# Designing a nanobody against a WYL domain-containing protein

An arginine projects from a helix beside an exposed strand in the WYL domain-containing protein of Conexibacter sp. W3-3-2. That patch is the target site for the nanobody followed here. Structures are computed, not measured, and so is every verdict on whether a substitution strengthens, weakens or maintains binding.

Target sequence: MRAISERALRNFLAGDGGNLRADLAPSARVSLPSVALRLDRVLSVRWSERGRAVMATVVASDRHGASLTLGYELGVEQRGRWFVAGIHNDPAAG

Starting nanobody: QVQLQESGGGLVQPGGSLRLSCAASGTPGGLKNVGWYRQAPGKERELVASIYSNDSEIYAESVEGRFTISRDNVKNTLYLQMNSLKPEDTAMYYCRDDDSDSWGQGTQVTVSS

Predicted structure:
């Protein structure tokens, strides 16, 4: 779970839709952020209490090296392997 | 050899709507991994929306909720429905086939009062 979450968030934060698509579930809809960020570190990855989403807290940096701590909720579904059904900012994941 | 031809651009007032079309030929098995990009004068080309073979969709945040990508594999045509248009949407719009890295010639969208 950590590996797919890290890969998906790296591509999402970088605005790399081309590489992100390989992790998207059928009919998933994702909106890429307007400002590209580099994923520097994953601080935590845990299942939501209902077990239908993954909660991730990460450190990312902008092109000037300024660091941000960001939280995300990743909707996930299993179709032979895990896929991402959605990515949403979660300010409480901090 | 993939060939792409955009149409449907034009001049529209803010808040208006347009539907872009991209007619494709030379796409064995239909339109699979395709998208719309745009380029305003003096700016880099940017992704607007993509749709993939599993029907997943990616949008630029700036168009979320206003633009909808779709395709019709009977007609081999990719669409972009653009609602609530803003002056910052003014650009040349291009369709792209990801698999062949083919681009159309573009259609101009101008949003001006």
């Amino acid at each position: 779970m950590r590996a797919i979450s890290e890969r998906a968030l790296r591509n999402f934060l970088a605005g790399d839709g081309g590489n992100l698509r390989a992790d998207l579930a059928p009919s998933a809809r994702v909106s890429l952020p307007s400002v590209a960020l580099r994923l520097d570190r994953v601080l935590s990855v845990r299942w939501s209490e209902r077990g239908r989403a993954v909660m991730a807290t990460v450190v990312a940096s902008d092109r000037h090296g300024a660091s941000l701590t960001l939280g995300y909720e990743l909707g996930v579904e299993q179709r032979g392997r895990w896929f991402v059904a959605g990515i949403h900012n979660d300010p409480a994941a901090g | 050899q993939v060939q792409l031809q955009e149409s449907g651009g034009g001049l529209v007032q803010p808040g208006g709507s347009l539907r872009l079309s991209c007619a494709a030929s030379g796409t064995p098995g239909g339109l699979k991994n395709v998208g719309w990009y745009r380029q305003a004068p003096g700016k880099e080309r940017e992704l607007v929306a993509s749709i993939y073979s599993n029907d997943s969709e990616i949008y630029a945040e700036s168009v979320e909720g206003r633009f909808t990508i779709s395709r019709d594999n009977v007609k081999n045509t990719l669409y972009l429905q653009m609602n609530s248009l803003k002056p910052e949407d003014t650009a040349m719009y291009y369709c792209r086939d990801d698999d062949s890295d083919s681009w159309g010639q573009g259609t101009q969208v101008t949003v001006s009062s």

Residues are numbered sequentially along each chain, not by an antibody scheme. The target's arginine, Arg21, meets the binder's CDR1 and CDR2 loops. Next to it, binder residues 57 to 61 pair backbone to backbone with target residues 28 to 32. Each candidate is made from and compared with the best design so far, called the reference, which is initially the starting nanobody.

1. The first candidate changes the binder's tyrosine 59 to valine. Tyr59, in CDR2, forms backbone hydrogen bonds with target Val30 and Leu32. Predicted binding is about the same, so the reference stays. Val59 keeps both bonds and touches target Ser31, while binder Ile58 gains contact with Arg21. Backbone pairing probably has little need for the ring.

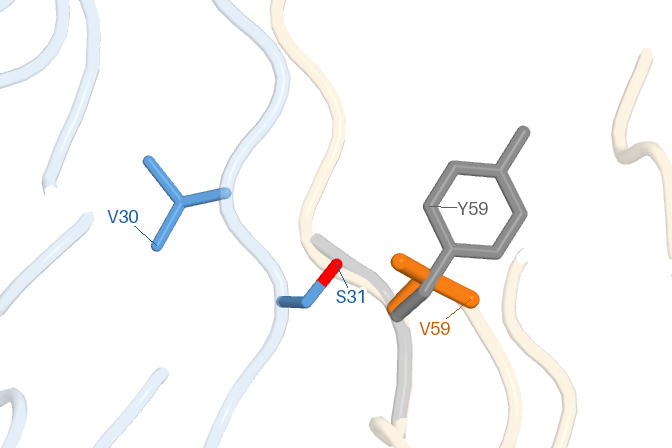
Tyrosine 59 (gray) to valine (orange), with target Val30 and Ser31 in blue. These views use one predicted model apiece and draw its polar contacts as dashes; the description keeps to bonds found in a majority of the models.

2. In CDR1, the substitution is asparagine 33 to histidine. Asn33 lies against target Arg21 and hydrogen-bonds to it. The model finds binding about as likely as before, and Asn33 stays. Histidine keeps both interactions, plausibly because it too can accept a hydrogen bond. Binder Glu61 loses a bond to target Ser34 at no apparent cost.

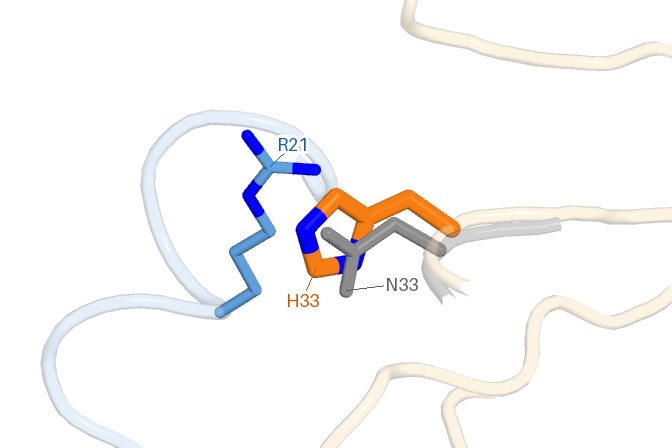
Asparagine 33 to histidine, beside target Arg21.

3. Next comes serine 56 to threonine, in CDR2, where the serine nestles against target Leu24 and Ala28. A far weaker binder is expected. Thr56 touches Leu24 but not Ala28, and the same Glu61 bond disappears. The spot may be too tight for an added methyl group.

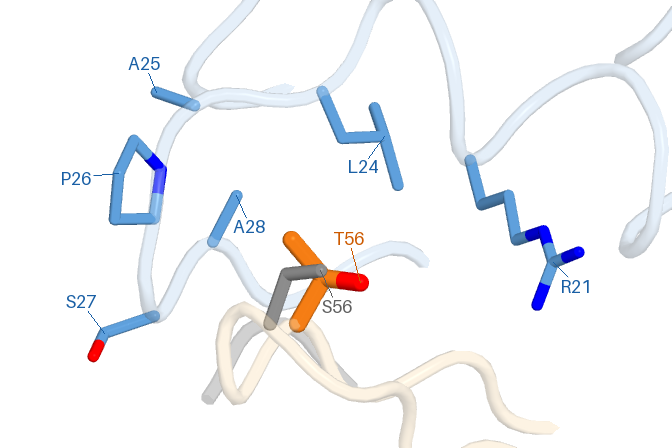
Serine 56 to threonine, with target Arg21 and Leu24 through Ala28.

4. Changing serine 56 to lysine puts a long, positive side chain by target Leu24 and Ala28. By the model, this candidate is much less likely to bind. No reliable arrangement of the complex emerges, so crowding or a poorly accommodated charge can only be suspected.

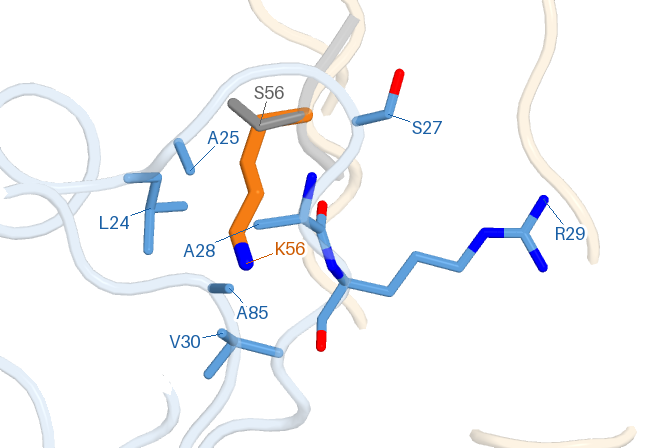
Serine 56 to lysine, overlaid on the reference's pose, with target residues including Leu24, Ala28 and Arg29.

5. This candidate takes tyrosine 52 to tryptophan. The CDR2 tyrosine rests against target Arg21. Expected binding falls sharply, and the model cannot place the nanobody with confidence. Aromatic rings often stack well on arginine, but a double ring may be too bulky here.

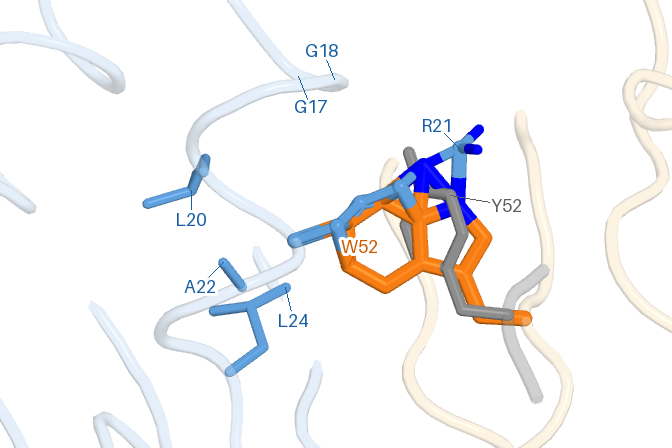
Tyrosine 52 to tryptophan, with target residues including Gly17, Arg21 and Leu24.

6. Also in CDR2 is asparagine 54 to threonine. Asn54 hydrogen-bonds to the backbone of target Leu24, touches Pro26 and shares a backbone bond with Ser27. The candidate is expected to be a weaker binder. Thr54 keeps the last two contacts but loses the Leu24 bond, perhaps for lack of reach. Binder Ile58 also loses target Leu20, and Glu61 a bond to Ser34.

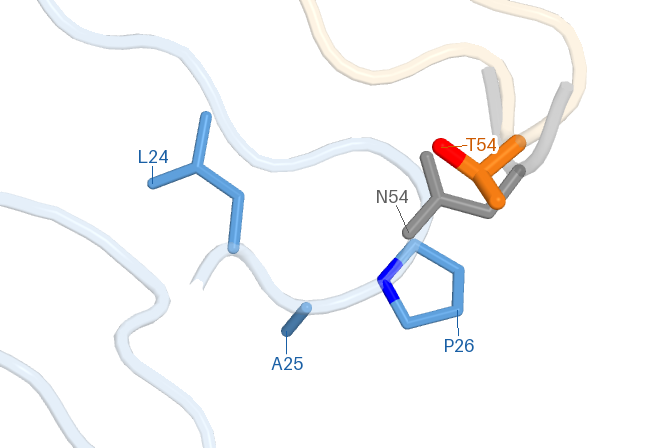
Asparagine 54 to threonine, beside target Leu24, Ala25 and Pro26.

7. Changing tyrosine 59 to histidine revisits the residue whose backbone pairs with target Val30 and Leu32. The model rates it more likely to bind, and it becomes the reference. The pairing persists, and binder Ile58 gains contact with Arg21. Valine brings that same contact without benefit, so the contacts leave the improvement unexplained.

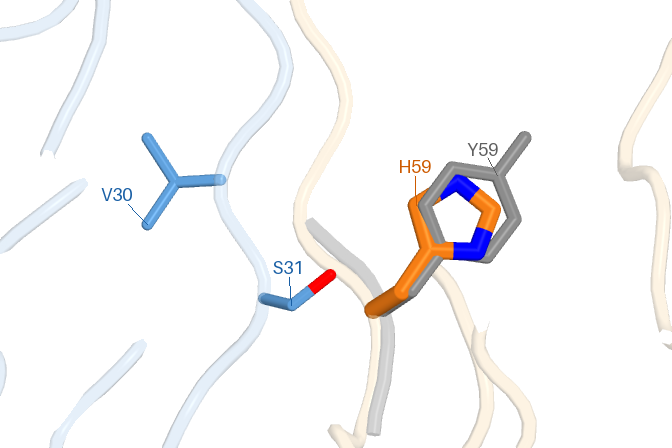
Tyrosine 59 to histidine, with target Val30 and Ser31.

8. With His59 in place, tyrosine 52 to histidine alters the ring lying on target Arg21. A stronger binder is expected, and the reference now carries both histidines. His52 still rests on the arginine. Its smaller ring may fit more comfortably, consistent with the tryptophan result, though no new contact shows why.

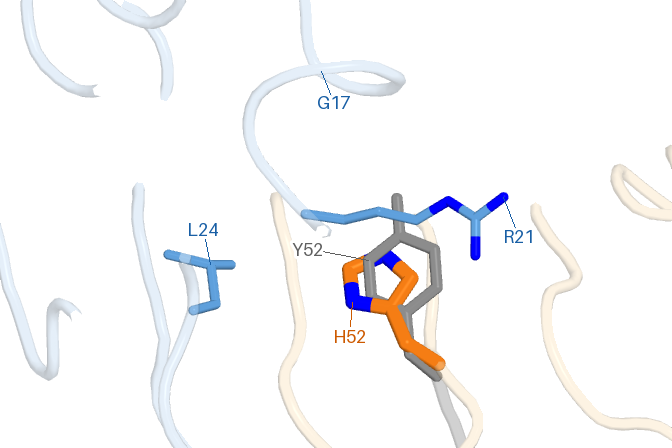
Tyrosine 52 to histidine, with target Gly17, Arg21 and Leu24.

9. Taking serine 56 to glycine removes the side chain that touches target Leu24 and Ala28. Binding becomes far less likely by the model, which finds no trustworthy placement. Smallness alone seems insufficient: glycine may leave a gap or make the loop too flexible.

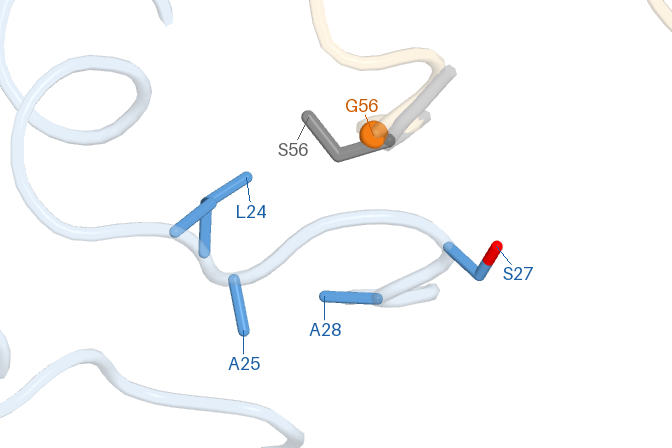
Serine 56 to glycine, with target Leu24, Ala25, Ser27 and Ala28.

10. Asparagine 54 to threonine returns on the two-histidine reference, where Asn54 still engages target Leu24, Pro26 and Ser27. The prediction is again for weaker binding. This time only the hydrogen bond to Leu24's backbone disappears, strengthening the case that it matters.

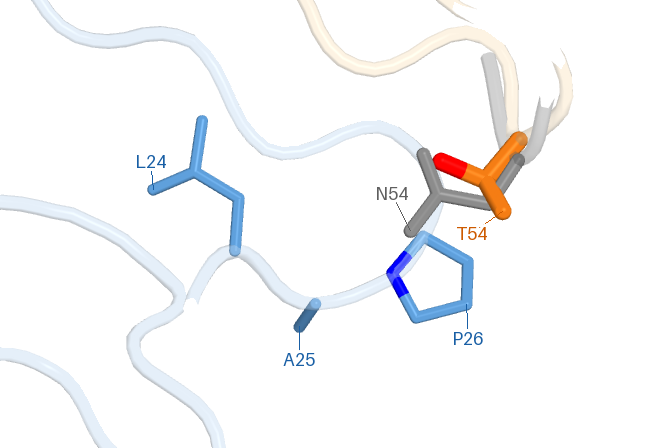
Asparagine 54 to threonine, near target Leu24, Ala25 and Pro26.

11. Asparagine 54 to isoleucine replaces the amide that bonds to target Leu24 with a branched hydrocarbon. This candidate is expected to be a much weaker binder, and its position on the target is uncertain. Isoleucine cannot supply that bond, and probably suits the polar backbone even less than threonine does.

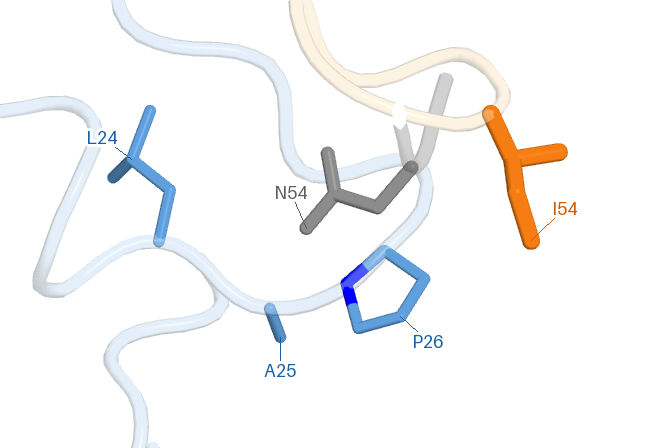
Asparagine 54 to isoleucine, near target Leu24, Ala25 and Pro26.

12. One step along CDR2 comes aspartate 55 to leucine. Asp55 only grazes target Ser27. The modelled likelihood of binding drops steeply. Leu55 grazes the same residue, so contacts offer no explanation. Aspartate often stabilizes tight turns, and may help shape this loop.

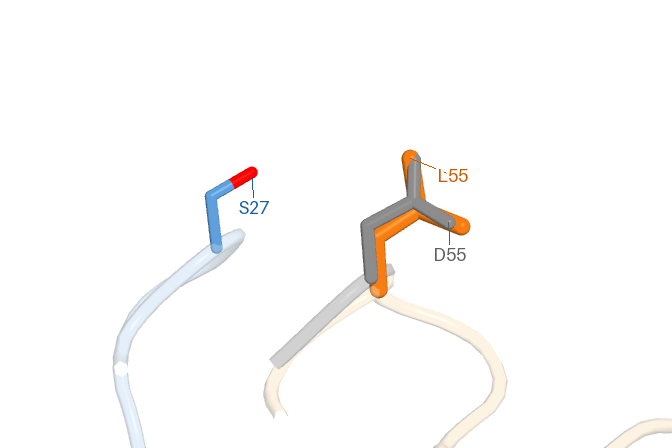
Aspartate 55 to leucine, beside target Ser27.

13. Serine 56 to threonine is now tried alongside both histidines, with the serine still against target Leu24 and Ala28. Far weaker binding is predicted once more, this time without a dependable model of the complex. The histidines apparently make no extra room for a branched side chain.

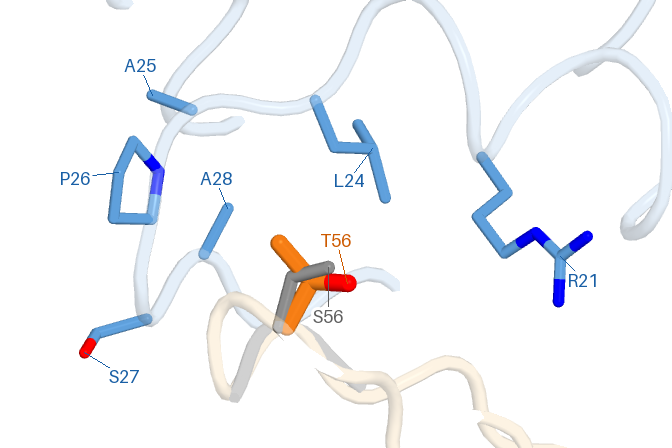
Serine 56 to threonine, near target Arg21 and Leu24 through Ala28.

14. Serine 56 to tyrosine keeps a hydroxyl at the position touching target Leu24 and Ala28, but mounts it on a large ring. The candidate is much less likely to bind, by the model, and has no clear docking position. Together, the substitutions here suggest a need for serine's particular size and shape.

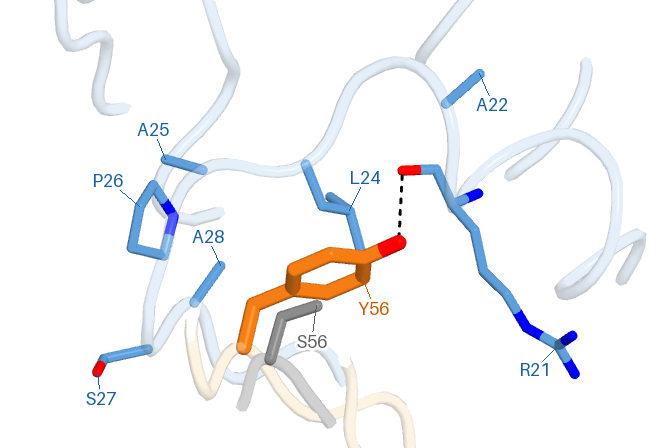
Serine 56 to tyrosine, with target residues including Arg21, Leu24 and Ala28.

15. The next substitution is histidine 59 to phenylalanine, at the backbone pairing with target Val30 and Leu32. Expected binding is essentially unchanged, and His59 stays. Phe59 keeps the pairing and leans on target Arg29, while binder Glu57 stops packing against that residue. The two changes may offset each other.

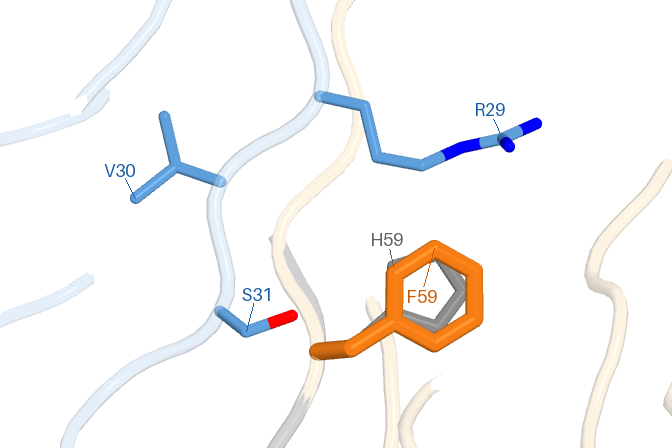
Histidine 59 to phenylalanine, with target Arg29, Val30 and Ser31.

16. Isoleucine 58 to glutamate changes a CDR2 residue seated among target Gly17, Leu20, Arg21, Leu24 and Leu32. The model expects a far weaker binder and yields no convincing complex. Burying a negative charge among leucines probably costs more than the nearby arginine could repay.

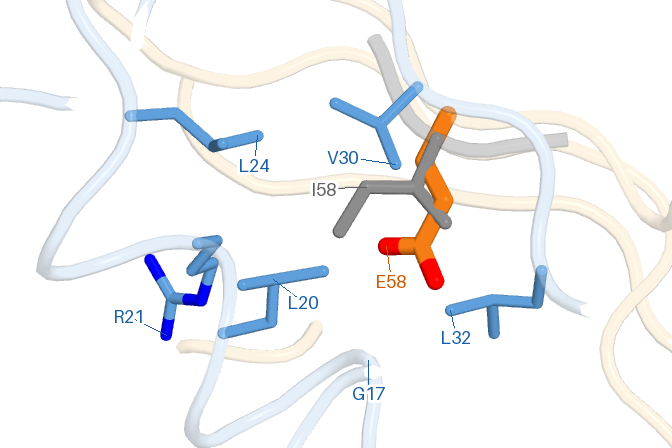
Isoleucine 58 to glutamate, overlaid on the reference's pose, with target residues including Leu20, Arg21, Leu24 and Leu32.

17. Asparagine 33 to isoleucine swaps the CDR1 residue that touches and hydrogen-bonds to target Arg21. Binding is computed to be much less likely. Ile33 still touches the arginine but makes no hydrogen bond. Binder Asn54 also loses its bond to target Leu24, and Ile58 its contact with Leu20. Since histidine is tolerated, position 33 probably needs a hydrogen-bond acceptor.

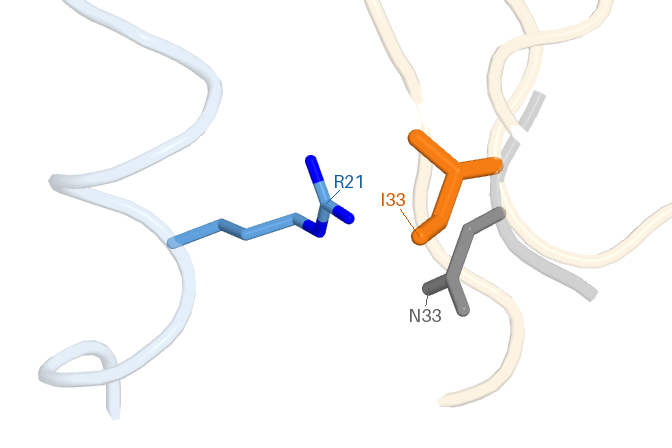
Asparagine 33 to isoleucine, beside target Arg21.

The best design overall is candidate 8, which carries tyrosine 52 to histidine and tyrosine 59 to histidine and is expected to be a stronger binder than the start. Its confidently modelled interface also includes a salt bridge from Asp98 in CDR3 to target Arg21, and a hydrogen bond from framework Glu64 to target Ser31.

Final nanobody: QVQLQESGGGLVQPGGSLRLSCAASGTPGGLKNVGWYRQAPGKERELVASIHSNDSEIHAESVEGRFTISRDNVKNTLYLQMNSLKPEDTAMYYCRDDDSDSWGQGTQVTVSS

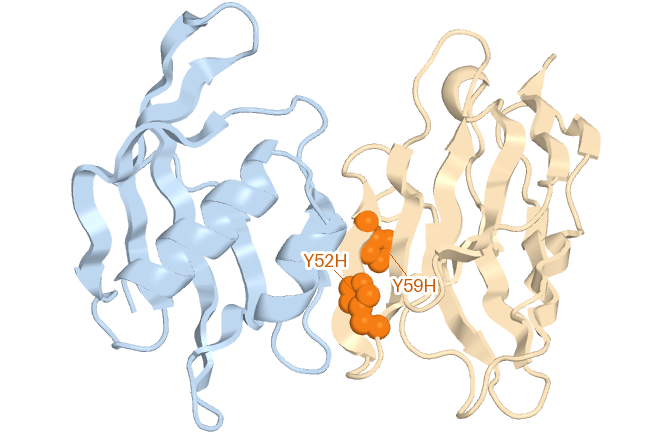
The final complex, with the target pale blue, the binder pale orange and the substituted His52 and His59 side chains as orange spheres.

Around the target's Arg21, the predictions favor a binder with a hydrogen-bond acceptor at position 33, either asparagine or histidine, and a compact ring at 52, where histidine does best of those tried. Against the target loop from Leu24 to Ala28, they favor keeping Asn54 for its bond to the backbone, Ser56 for its apparent close fit, and Asp55, possibly for loop shape.

Along the target strand, the predictions favor hydrophobic Ile58 among the leucines. Position 59 pairs through its backbone and accepts several side chains, with histidine ahead of tyrosine and phenylalanine comparable to histidine. Binder Glu57 and Glu61 extend that pairing, and Glu57 forms a salt bridge with target Arg29, though neither is varied here. The things to avoid, by the model, are tryptophan at 52, charge at 58, greasy replacements at 33, 54 or 55, threonine at 54, and either enlarging or removing the side chain at 56.